# Reshaping a nanobody against flavodoxin

The target was a flavodoxin from a bacterium of the Terrabacteria group, possibly a single domain of the full protein. Flavodoxins are small proteins that transfer electrons using a flavin cofactor.

Target sequence: MKTVLVVYWSMSGNTELMAKKISEGADADLFTIDEISPEEALKYDKIAFGCPSMGDEFEEGEEFYQWYQNLEYQLDGKKIAIFGSYGWGSGEWMEDWEERLEEAGYDLFEEALMVNEAPGPQEEEDCFNFGKRFKDY

The binder was a nanobody (VHH) of 118 residues, starting from this sequence: ELQLVESGGGLVQAGGSLTVSCAASGFDIRFFVMGWSRQAPGKERELVAYIRIKGRTTYEDTVKGRFTISRDNAKNTLYLQMNSLKPEDTAMYYCARADLFSRRWDYWGQGTQVTVSG

The site centred on a helical stretch of the target rich in acidic residues (E92, E95, D96, E99, E102 and E103), interspersed with W93, W97, R100 and A104. It also took in the helical residues F64, Y65 and Y68, the strand residue C51, and a loop from S53 to D56. Numbering is sequential along each chain and follows no antibody scheme.

Every structure and effect on binding described here came from a prediction model, so they are plausible estimates and not measurements. Each variant was made from, and compared with, the best design so far, called the template.

## 1. F32W

Binder F32, in CDR1, had no steady contact with the target. Changing it to tryptophan was predicted to impair binding. The variant could not be placed on the target with confidence, so no contacts explained the result. The larger ring may have been hard to accommodate in the starting design, which remained the template.

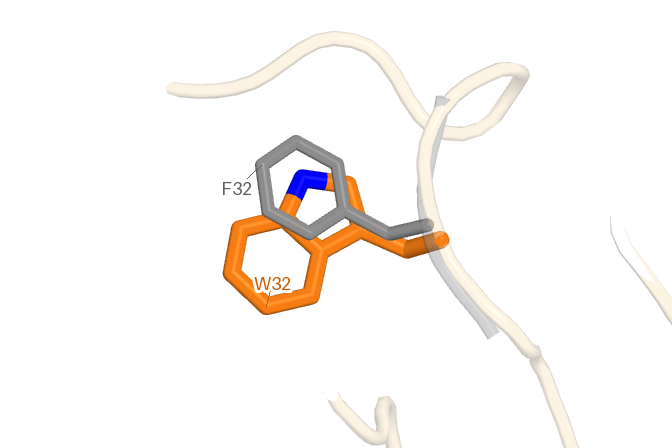
Close-up of F32W, with the old side chain gray and the new one orange; target residues are blue in close-ups, but none is near enough to be drawn here. Throughout, dashed lines are the polar contacts of just the one model drawn; a bond that most other predictions lack is treated as absent in the text.

## 2. R52K

In CDR2, binder R52 lay against target D96 and formed a salt bridge with it. With lysine in its place, the modelled interaction got weaker, and no reliable binding geometry emerged. Since the positive charge was preserved, arginine's longer reach or its flat, hydrogen-bonding guanidinium group probably mattered.

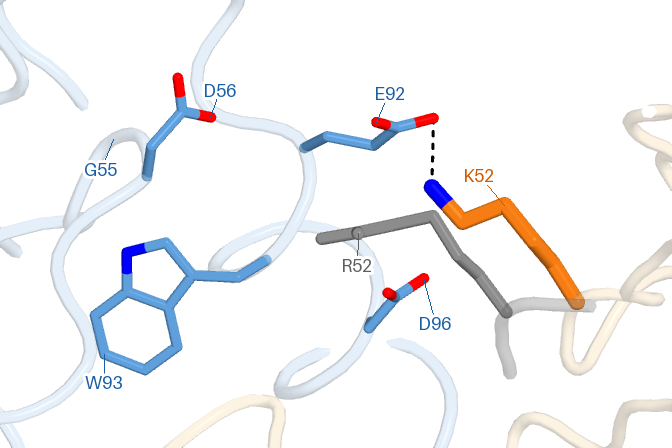
R52K with target G55, D56, E92, W93 and D96.

## 3. L100F, S102Y and R104W

This variant put three aromatic residues into CDR3. Binder L100 had rested against target W93, D96, W97 and R100. Binder S102 had only grazed target F58 and E62, while binder R104 had formed a salt bridge with that same glutamate.

Together the changes were predicted to impair binding, and the nanobody's position became uncertain. Crowding by the rings and the loss of a charge pair were both plausible causes, but the effects could not be separated.

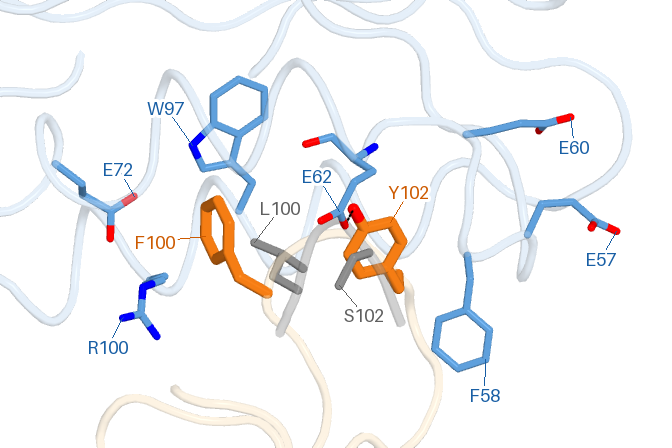
L100F and S102Y with target residues including F58, E62, W97 and R100.

## 4. F31I

Binder F31, in CDR1, sat against target R100, E103 and A104 and made a backbone hydrogen bond to that arginine. Isoleucine weakened the modelled interaction and left no trustworthy complex to inspect. Hydrophobic character alone was apparently not enough, perhaps because a flat ring covers this helix surface better than a short, branched chain.

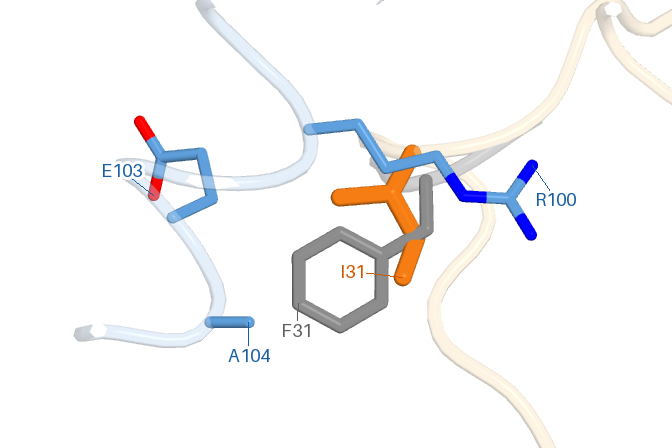
F31I beside target R100, E103 and A104.

## 5. F32Y, L100P and D106L

Of these binder residues, F32 had no stable partner, L100 touched target W93, D96, W97 and R100, and D106 in CDR3 just brushed target Y65. The modelled interaction got weaker with the three changes, and no dependable pose was found. Proline may have distorted CDR3 while removing leucine's packing, although either of the other changes could have contributed.

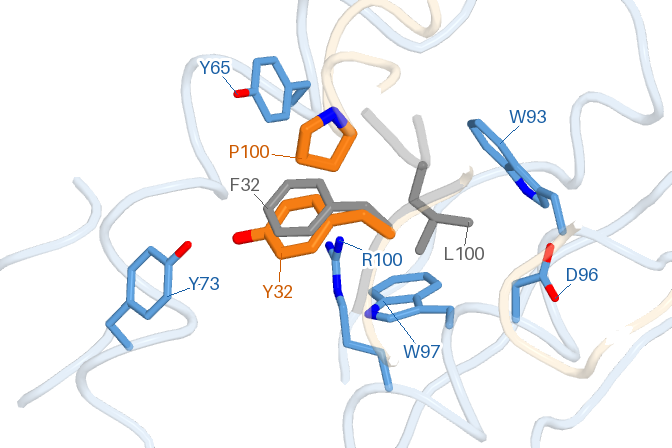
L100P and F32Y, with the variant laid onto the earlier design's pose, near target Y65, Y73, W93, D96, W97 and R100.

## 6. R30I, S102R and R103Q

Binder R30, in CDR1, formed a salt bridge with target E103. In CDR3, S102 lightly touched target F58 and E62, and R103 skimmed target G55, D56 and F58. The combination was predicted to impair binding, and its placement was unreliable. Isoleucine cannot pair with a glutamate, which offered one possible reason, but that change was not tested alone.

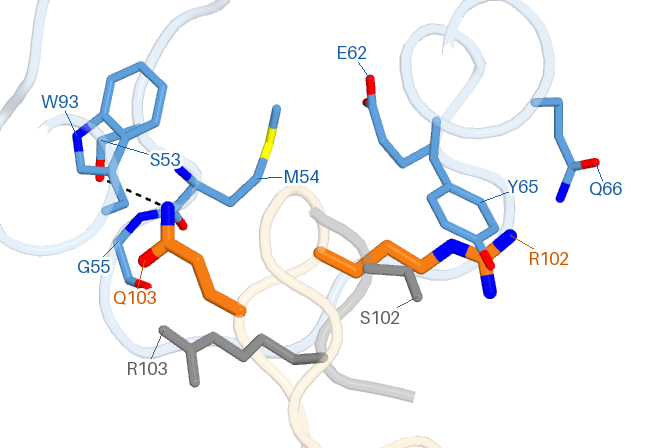
S102R and R103Q with target residues including M54, G55, E62, Y65 and W93.

## 7. A98R

Binder A98, a small residue in CDR3, made no lasting contact with the target. With arginine there, the modelled interaction got stronger, and this variant became the template.

The new R98 formed a salt bridge with target D96, and the pose shifted. Binder R30 now packed against target E103, binder F32 reached target R100, and binder R52 gained a salt bridge to target E92. In exchange, binder I53 and K54 lost their respective packing and backbone hydrogen bond with target D96, and binder R56 no longer packed against target E92. A long, positive side chain probably suited this acidic patch, though the gain may also have come from the wider rearrangement.

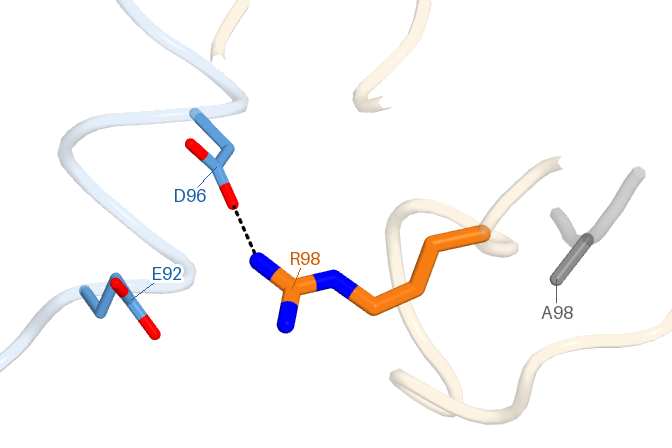
A98R with target E92 and D96.

## 8. K54L

In the new template, binder K54 of CDR2 lay along target E99, made a backbone hydrogen bond to it, and formed a salt bridge with target E102. Leucine was predicted to impair binding severely, and the complex could not be modelled with confidence. In this template, the charge pair may have helped hold CDR2 in place.

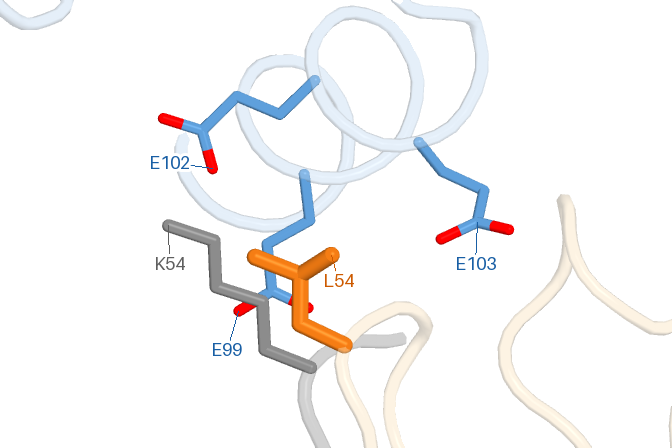
K54L beside target E99, E102 and E103.

## 9. F31N, R52P and S102K

Binder F31 covered target E103 and A104. Binder R52 leaned on target E92 and formed salt bridges with E92, E95 and D96, whereas binder S102 had no regular partner.

The modelled interaction became much weaker, with no convincing pose. Losing the ring at position 31 and the arginine at position 52 were likely causes, in line with variants 4 and 2, but each change's share remained unknown.

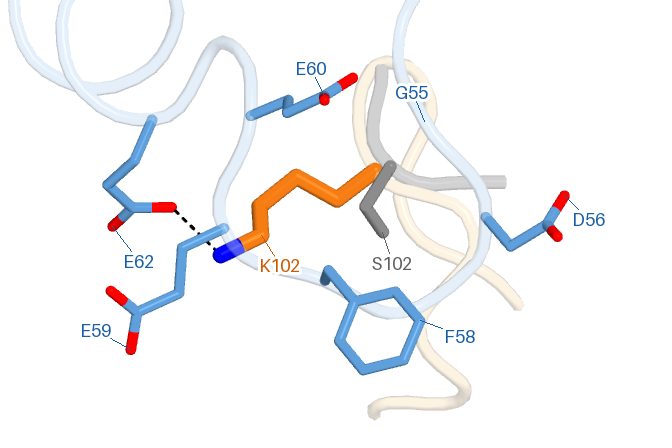
S102K with target G55, D56, F58, E59, E60 and E62.

## 10. R103S

Since the shift in pose, binder R103 had packed against target G55 and W93 and formed salt bridges with target E92 and D96. Shortening it to serine left predicted binding about the same, and the template was retained.

The serine touched target D56 instead. The arginine's contacts apparently brought little net benefit, perhaps because binder R52 and R98 already engaged the same acidic residues.

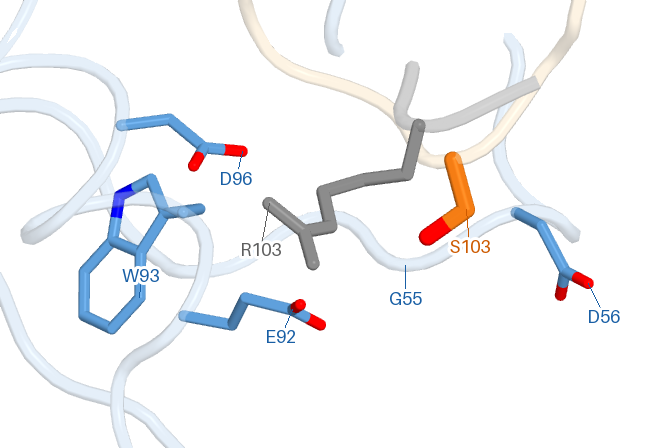
R103S with target G55, D56, E92, W93 and D96.

## 11. F32W, K54L and R103S

Three previously tried changes were combined. Binder F32 touched target R100, binder K54 engaged target E99 and E102, and binder R103 contacted target G55, E92, W93 and D96. The combination was predicted to improve binding, and all three changes entered the template.

Binder W32 spanned target Y65 and R100. Binder L54 kept the backbone hydrogen bond to target E99 and lay across E99, E102 and E103, presumably against the nonpolar stems of these glutamates. Binder S103 had no steady contact. Elsewhere, binder R30 gained a hydrogen bond to the backbone of target E103, binder R52 traded target E92 for a salt bridge with E99, and binder L100 traded target W97 for Y65.

None of the changes had helped alone. F32W had been tried before A98R brought position 32 against the target, which may explain that difference. The contacts did not show why L54 was now tolerated.

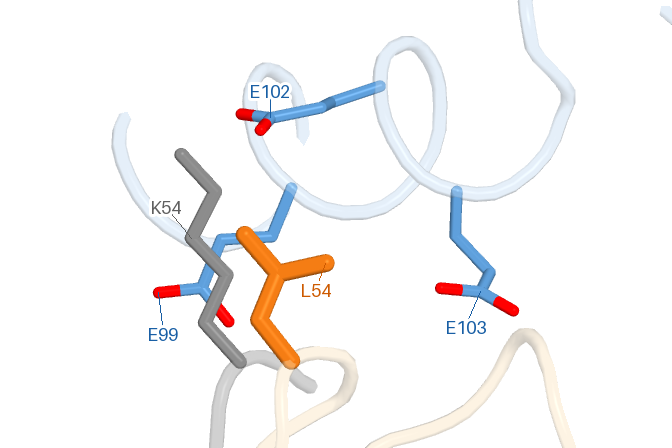
K54L with target E99, E102 and E103.

## 12. L100H

Binder L100 was now nestled against target Y65, D96 and R100. Histidine made the modelled interaction far weaker.

Of those partners, it kept only target R100. Binder F31 lost its backbone hydrogen bond to that arginine, and binder W32 lost its packing there. A new hydrogen bond from binder S103 to the backbone of target W93 did not compensate. The polar ring probably fitted leucine's space poorly and unsettled neighbouring CDR1.

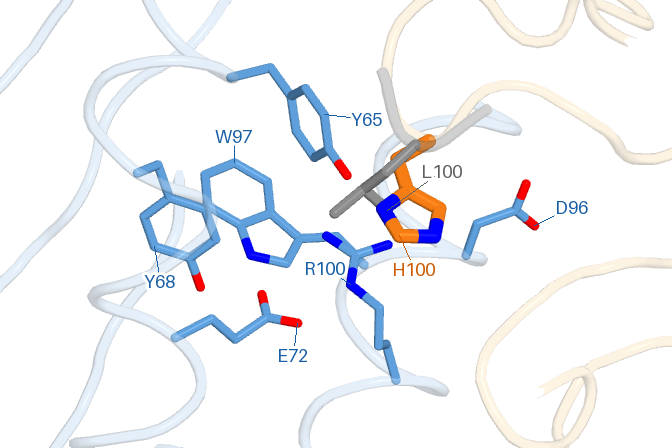
L100H with target Y65, Y68, E72, D96, W97 and R100.

## 13. W32F

Binder W32, which lay against target Y65 and R100, was returned to phenylalanine. The reversal was predicted to impair binding.

The smaller ring hardly reached target R100. Binder L100 regained target W97, but binder F31 lost its backbone hydrogen bond to target R100, and binder R98 lost a salt bridge with target E92. This isolated a benefit of tryptophan in this template, probably from its greater reach, in contrast to its cost in the starting design.

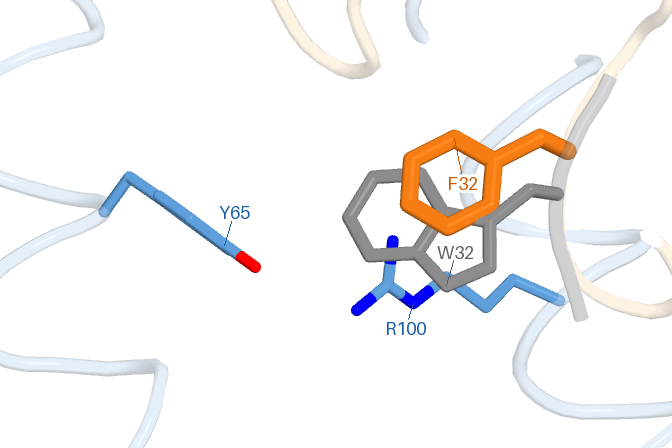
W32F with target Y65 and R100.

## 14. L54E

Binder L54 rested on target E99, E102 and E103, with a backbone hydrogen bond to E99. When it became glutamate, the modelled interaction weakened sharply.

The new side chain still touched target E99 but brought a like charge close to it, and binder R30 lost its hydrogen bond to the backbone of target E103. Repulsion from the acidic helix was the likely reason.

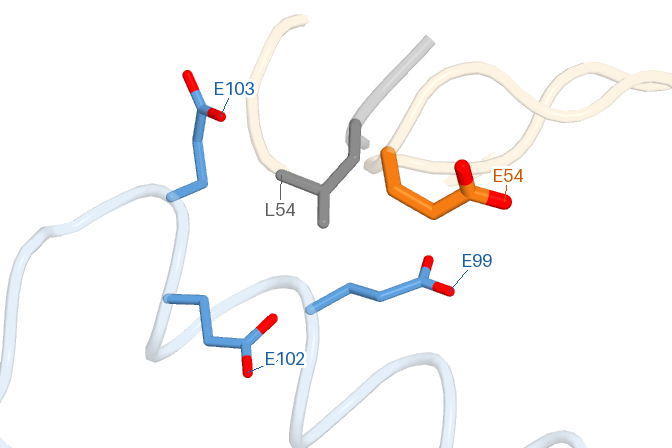
L54E beside target E99, E102 and E103.

## 15. F101R

Binder F101, in CDR3, sat among target C51, F64, Y65, Y68 and W97. Arginine was predicted to impair binding greatly, and no credible arrangement of the complex emerged. Although much of the site was acidic, this pocket was largely aromatic, and burying a charge in place of a nonpolar ring was probably costly.

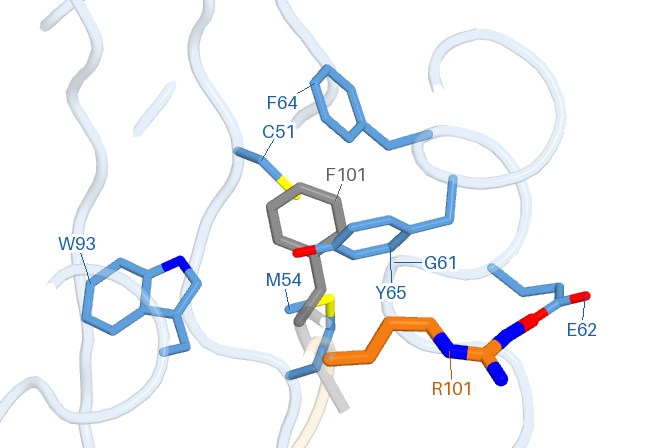
F101R with target residues including C51, M54, F64, Y65 and W93.

## 16. D106S

Binder D106, in CDR3, had no persistent contact with the target in this template. Serine strengthened the modelled interaction, and the change was kept.

It made no steady contact either, so the contacts did not explain the gain. Removing a negative charge may have eased longer-range repulsion from the acidic target or altered the loop's preferred shape.

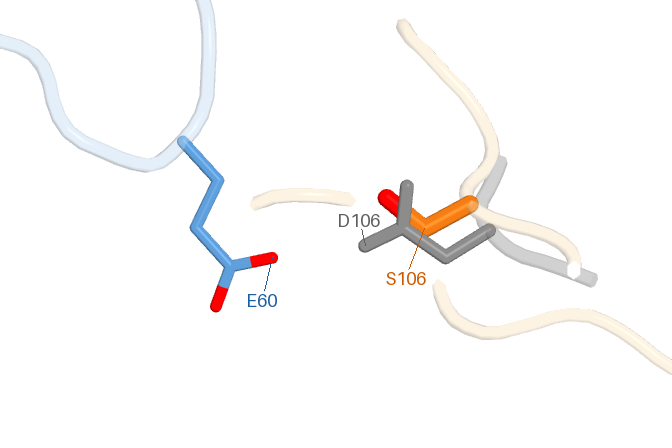
D106S with target E60.

## The final design

Variant 16 was the best overall, carrying F32W, K54L, A98R, R103S and D106S. Its modelled interaction was far stronger than that of the starting design, although confidence in the predicted interface was only moderate.

Final sequence: ELQLVESGGGLVQAGGSLTVSCAASGFDIRFWVMGWSRQAPGKERELVAYIRILGRTTYEDTVKGRFTISRDNAKNTLYLQMNSLKPEDTAMYYCARRDLFSSRWSYWGQGTQVTVSG

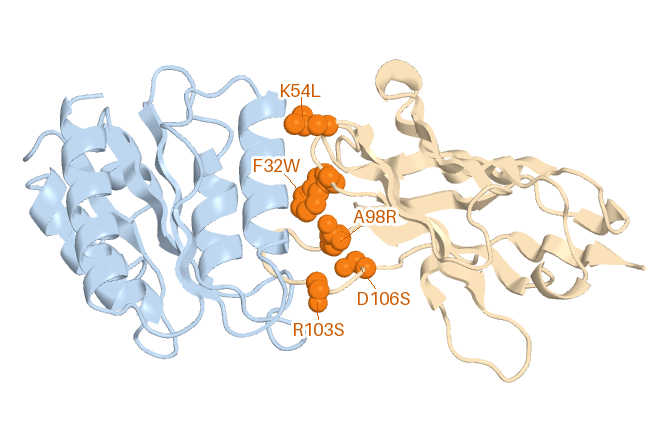
The whole final complex, with the target pale blue, the binder pale orange and the side chains that differ from the start as orange spheres.

## What this target wants from a binder

The predictions favored a nonpolar core in CDR3, with binder F101 in the target's aromatic pocket and binder L100 against target Y65, D96 and R100. In CDR1, they favored F31 over target E103 and A104 and, once the accompanying changes were present, W32 across target Y65 and R100.

Around this core, they favored arginines facing the acidic helix: binder R98 at target D96, and binder R52, where lysine fell short, at target E95, D96 and E99. Binder R30 paired with target E103 but was never changed alone. Binder I53 and L54 added packing and backbone hydrogen bonds at target E99, with leucine at 54 succeeding only in combination. Not every salt bridge mattered, as serine served about as well as arginine at binder position 103.

The predictions argued against polar or charged replacements in the nonpolar core, and against acidic residues at binder positions 54 and 106. They also suggested retrying rejected changes after the pose or other interface residues have changed.